Interviewer: What is the starting design, and how does it sit? The target is a DUF6647 domain-containing protein from Roseobacteraceae, possibly just one domain: MEGLIDLLLSFVEDHSAYNVAGMDHPVVVEVSRQDLTKQFFRGRAHMMPADGVEERLNALYVAGRDGPDVIFIVPAEEVSGASYFDNPHDNPLWREILLHELVHHAQNQQGGETWSCVSRGEAEAYEIGGVYLETLGLPDPMSNRNIWKDLYESC

The binder is a 91-residue miniprotein: NLNFPNGLLFLKEKDGREALSVRAEGDNLYIHIEPTDETAEIVRKKLRMLLKAFADFSEKEIERIVDFAFENPGDVVIVSKKGKVKLRKVR

Designer: Its strands meet the target's Phe40, Phe41, Arg44, His46 and Met47, while its Leu9 and first helix cover the target's C-terminal stretch, from Trp148 to Cys155. All structures and effects on binding here are computed from a model's assessment of the interface, not measured.

Interviewer: With that as the baseline, the first trial is F10V/K14M/R23Y/K45P. Binder Phe10 and Arg23 lie against target Phe41, Lys14 meets target Trp115, and Lys45 grazes the target's tail. What happens?

Designer: It is expected to be a much weaker binder, with no reliable placement. Lost aromatic packing or a proline within the helix could be responsible.

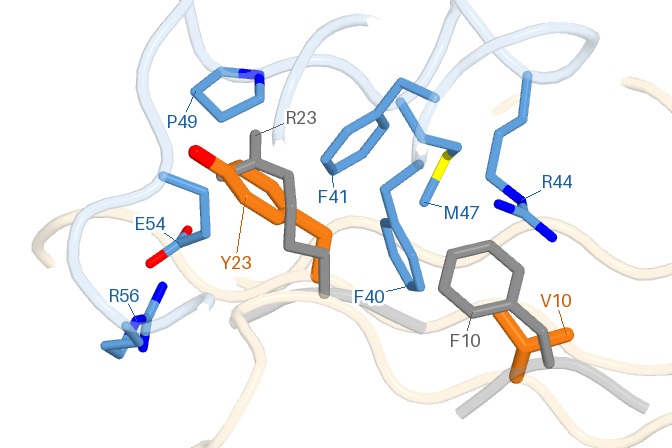
R23Y and F10V near target Phe40, Phe41 and Met47, with old side chains gray, new ones orange and target residues blue. Here and below, any dashes link polar atoms that lie close in one sampled model; the description keeps to bonds found in a majority of the models.

Interviewer: What about P5Y/L9T/E13W? Binder Leu9 rests on target Leu151 and Tyr152; the other two make only glancing contact.

Designer: The predicted effect is strongly negative, and the pose is uncertain. Threonine may be too small and polar for that hydrophobic patch.

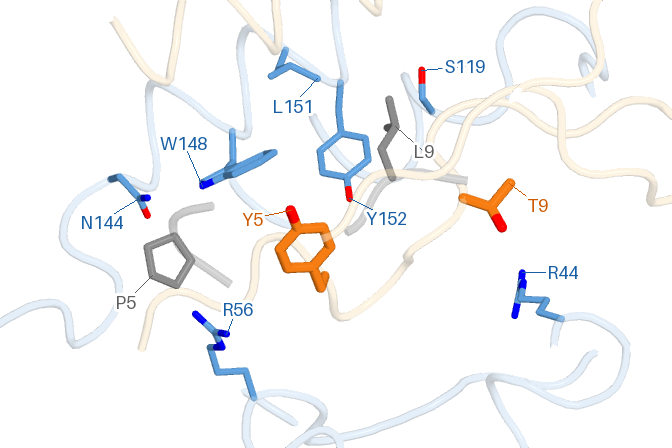
P5Y and L9T, overlaid on the earlier pose, near target Trp148, Leu151 and Tyr152.

Interviewer: And L8W/F10Q/R23L? Binder Leu8 brushes target Phe41, which the binder's Phe10 and Arg23 contact more fully.

Designer: It comes out far behind in the prediction, without a dependable pose. Giving up both a ring and arginine's hydrogen bonding plausibly loosens this patch.

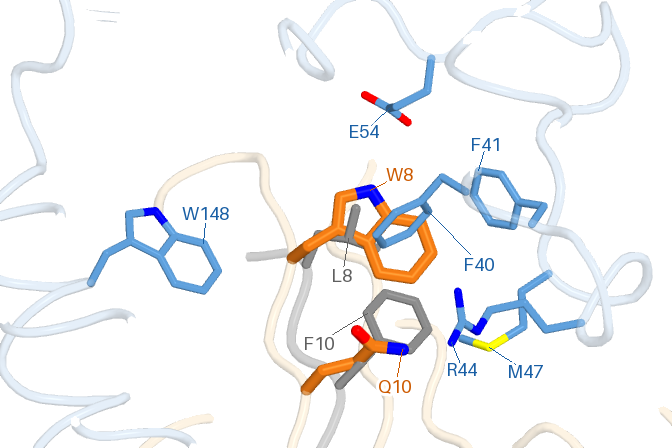
L8W and F10Q near target Phe40, Phe41 and Arg44.

Interviewer: L9V/E13Y/H32T changes the leucine on target Leu151, a glutamate skimming target Trp115 and a histidine against target His46. How does it fare?

Designer: Much weaker binding is predicted. No trustworthy contacts emerge, but the shorter valine and threonine may fail to reach their partners.

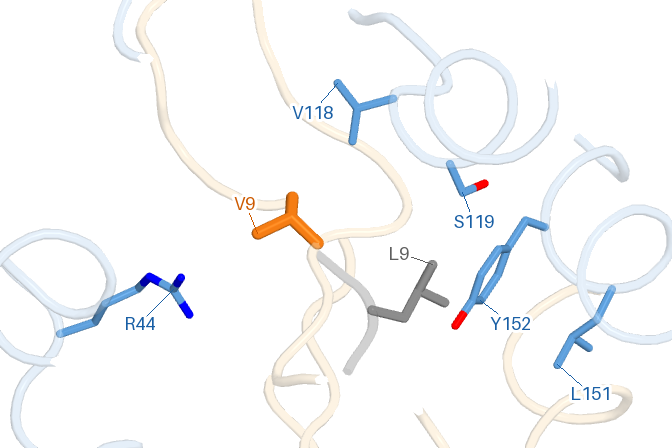
L9V near target Leu151 and Tyr152.

Interviewer: Next is E18Q/R23G/K46R. Binder Glu18 forms a salt bridge with target Arg44, while binder Arg23 and Lys46 hydrogen-bond to the target's backbone.

Designer: The predicted effect is large and negative, leaving the placement unresolved. Glutamine lacks the charge for that bridge and glycine has no side chain, so lost polar contacts are a likely cause.

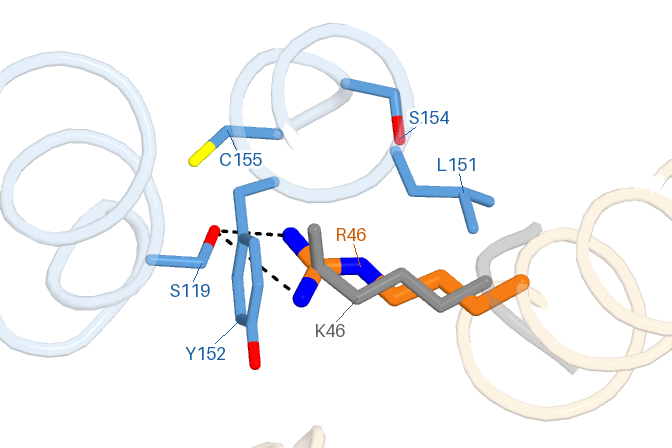
K46R near target Leu151, Tyr152 and Ser154.

Interviewer: What of L8F/E13R/R23K? Binder Leu8 and Glu13 hardly engage, whereas Arg23 lies on target Phe41 and Pro49 and bonds to the backbone of target Met47.

Designer: It comes out behind in the prediction, with no settled pose. Lysine keeps the charge, so arginine's reach and shape may matter, though the other substitutions could be to blame.

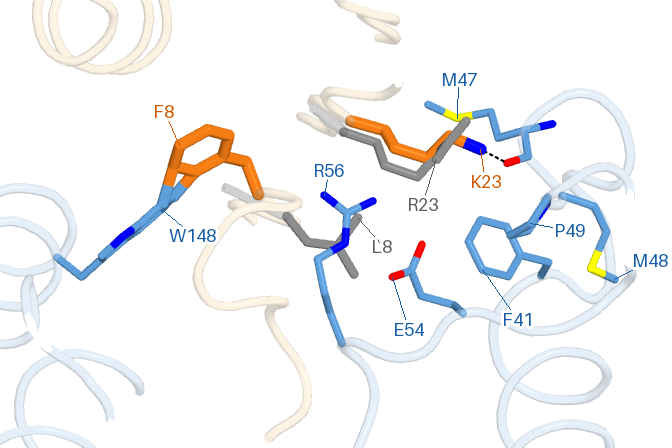
R23K and L8F near target Phe41, Met47 and Pro49.

Interviewer: And L8M/F10W/M49L? Binder Leu8 makes light contact, Phe10 meets target Phe40, Phe41 and Arg44, and Met49 meets target Leu151 and Ser154.

Designer: This is expected to be a weaker binder. Met8 settles against both target phenylalanines and Trp10 adds target Met47, but Leu49 largely lets go. That loss may outweigh the gains; the contacts alone don't explain it.

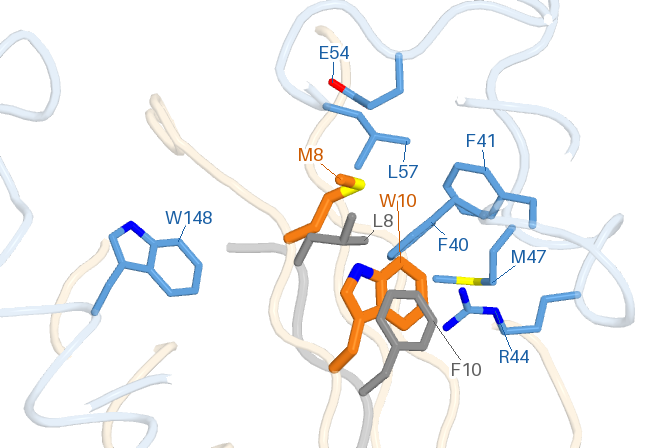
F10W and L8M near target Phe40, Phe41 and Met47.

Interviewer: How about L9I/V22M/I31K? Binder Leu9 sits on target Leu151 and Tyr152, while Val22 and Ile31 only graze target Met47.

Designer: It falls far behind in the prediction and cannot be placed reliably. Isoleucine's branching may fit poorly, or lysine at a hydrophobic strand position may disturb the fold.

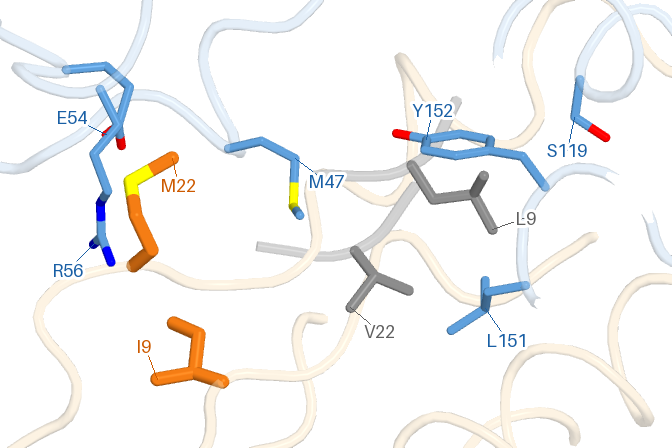
L9I and V22M, overlaid on the earlier pose, near target Met47, Leu151 and Tyr152.

Interviewer: L11A/G16I/R23H replaces a leucine on target Val118, a loop glycine with no lasting contact, and the arginine bonded to target Met47.

Designer: A much weaker binder is expected, with its position in doubt. Histidine is probably too short to stand in for arginine, and alanine offers little packing.

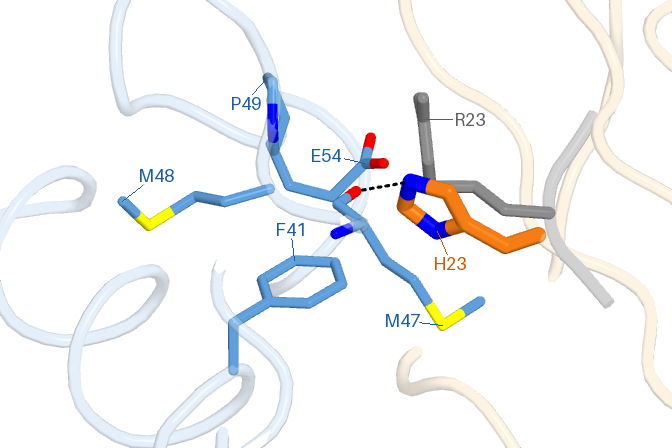
R23H near target Phe41, Met47 and Pro49.

Interviewer: What does F4I/L9N/F10K/A24G do? Binder Phe4 and Ala24 skim the surface, while Leu9 and Phe10 contact target aromatics, including Tyr152 and Phe41 respectively.

Designer: Its predicted effect is sharply negative, and no convincing pose remains. Polar side chains at 9 and 10 would cover those hydrophobic surfaces poorly.

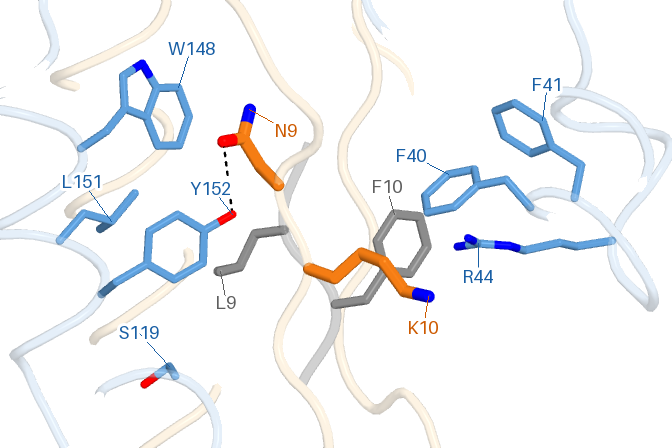
F10K and L9N near target Phe41, Leu151 and Tyr152.

Interviewer: And F4Y/K12W/I42F/V76F? Binder Phe4 brushes target Trp148, Lys12 sits near the like-charged target Arg44, Ile42 meets target Cys155, and Val76 meets target His46 and Met47.

Designer: That comes out far behind in the prediction. Without a credible pose, crowding by the larger rings is only a guess. The starting design remains the baseline.

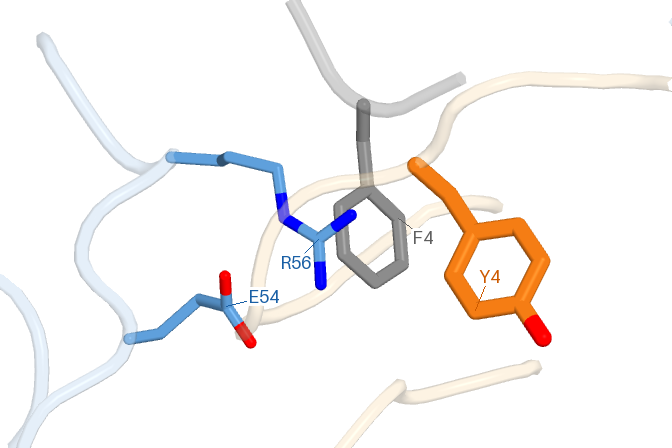
F4Y, overlaid on the earlier pose, near target Glu54 and Arg56.

Interviewer: What about N3F/L8A/L9F/E13T? Binder Asn3 has no consistent partner, Leu8 and Glu13 touch lightly, and Leu9 rests on target Leu151 and Tyr152.

Designer: It is expected to be a stronger binder and becomes the baseline. Phe9 keeps both partners and adds target Trp148. Phe3 lies against target Met142, its backbone bonding to target Asn144 and Trp148, and binder Pro5 settles onto target Tyr126, Met142 and Trp148. Wider hydrophobic coverage probably helps, despite binder Tyr30 leaving target Met47, though no single substitution can take the credit.

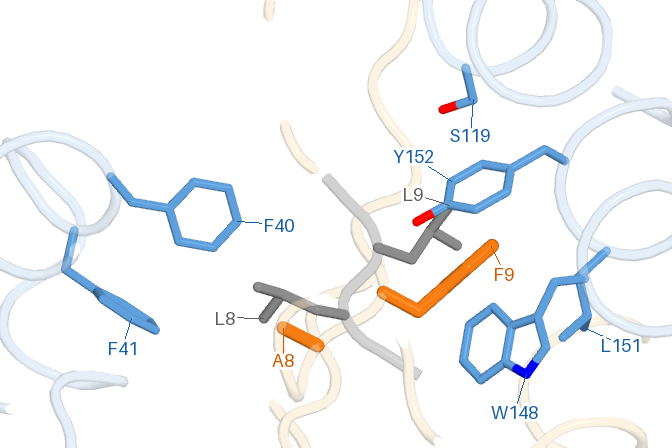
L9F and L8A near target Phe40, Trp148, Leu151 and Tyr152.

Interviewer: On that baseline comes K12E/A24P/H32N. Binder Lys12 makes backbone hydrogen bonds with target Val118 and Ser119, Ala24 bonds to target Arg56, and His32 meets target His46.

Designer: The predicted effect is negative. Pro24 keeps its bond and Asn32 gains one to target His46, but Glu12 disengages. Binder Arg23 also loses its packing against target Met47 and nears the positive target Arg56. Either disruption could explain the decline.

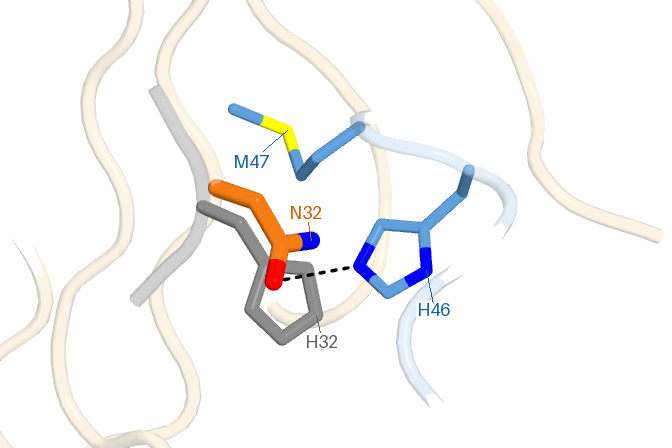
H32N near target His46 and Met47.

Interviewer: And F9T/E25Y/H32Y? Binder Phe9 spans target Trp148, Leu151 and Tyr152, Glu25 is near the similarly charged target Asp51, and His32 contacts target His46.

Designer: It comes out behind in the prediction. Thr9 hydrogen-bonds to target Tyr152 but loses target Leu151, while Tyr32 adds target Met47. The polar bond seemingly cannot make up for the missing ring.

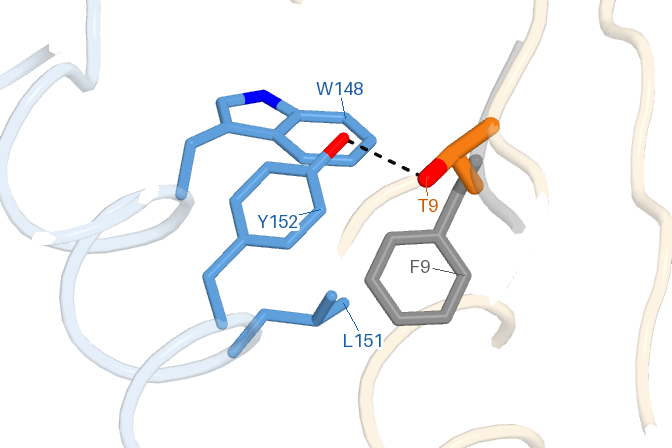
F9T near target Trp148, Leu151 and Tyr152.

Interviewer: F9V/L11Y/K12V/M49R alters that same phenylalanine, a leucine grazing target Ser119, the lysine on target Val118 and the methionine on target Leu151.

Designer: This is expected to be a far weaker binder, with no clear placement. Shrinking position 9 while charging position 49 may leave target Leu151 poorly covered.

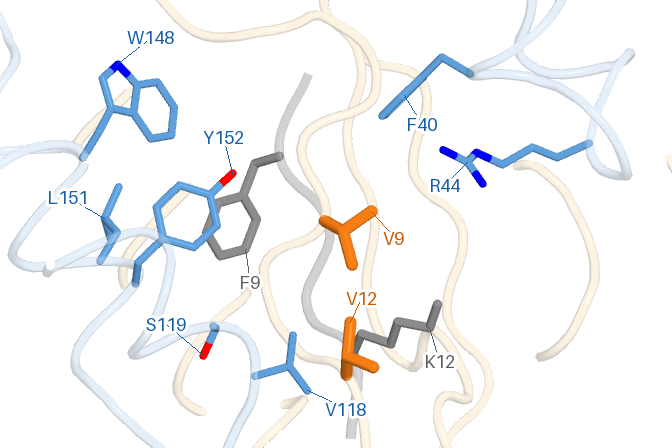
F9V and K12V near target Val118, Leu151 and Tyr152.

Interviewer: How does F3Y/L11F/S21L fare? Binder Phe3 contacts target Met142, Leu11 brushes target Ser119, and Ser21 meets target Met47.

Designer: It comes out ahead in the prediction and is carried forward. Tyr3 shifts to target Arg56 while keeping its backbone bonds, Phe11 reaches target Cys117, and Leu21 spans target Arg44 and Met47. Binder Asn6 gains a backbone bond with target Arg56, although binder Phe10 leaves target Phe40 and Arg44. Together, the larger side chains probably fill the interface better.

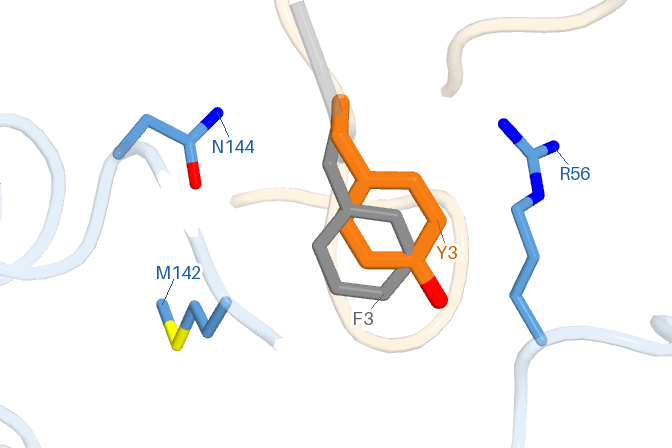
F3Y near target Arg56, Met142 and Asn144.

Interviewer: And F4L/L21N/R23V/R88D? Binder Phe4 rests on target Trp148, Leu21 and Arg23 share target Met47, and Arg88 bonds to the backbone of target His46.

Designer: The predicted effect is heavily negative, and the pose becomes unreliable. Stripping packing and hydrogen bonds from around target His46 and Met47 is a plausible cause.

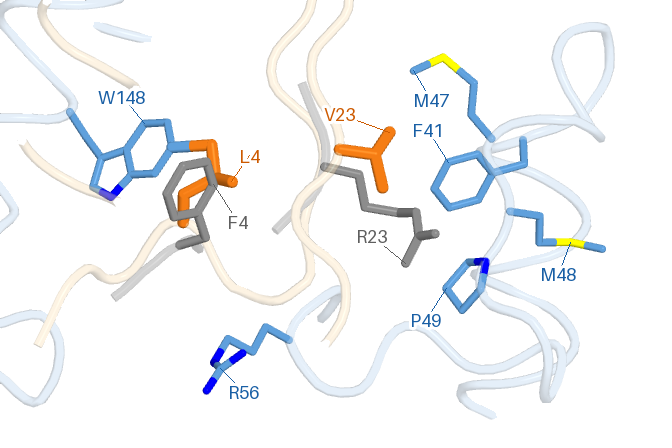
R23V and F4L near target Phe41, Met47 and Trp148.

Interviewer: Which design is best overall?

Designer: The one combining N3F/L8A/L9F/E13T with F3Y/L11F/S21L, leaving tyrosine at position 3. It has a confidently modelled interface and is expected to be a much stronger binder than the start: NLYFPNGAFFFKTKDGREALLVRAEGDNLYIHIEPTDETAEIVRKKLRMLLKAFADFSEKEIERIVDFAFENPGDVVIVSKKGKVKLRKVR

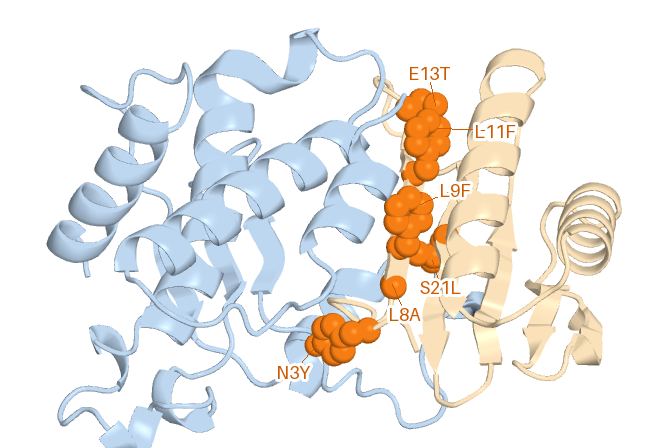
The whole final complex, with the target pale blue, the binder pale orange and side chains that differ from the start as orange spheres.

Interviewer: So what does this target want from a binder?

Designer: The predictions favor broad hydrophobic cover of target Trp148, Leu151 and Tyr152, supplied by binder Phe9 with Phe4, Pro5, Phe10, Met49 and Leu50. They also favor aromatics at binder positions 3 and 11, alongside a small Ala8 and a nonpolar Leu21.

The preferred design keeps its polar anchors too: Arg23 bonded to target Met47, Glu18 paired with target Arg44, Lys46 on the target's tail, and backbone bonds to target Arg56, Val118 and Ser119.

The predictions argue against small, polar or beta-branched residues at position 9, and against replacing Phe10 or Arg23, even with similar side chains. Because substitutions always came in groups, each of these preferences remains an inference.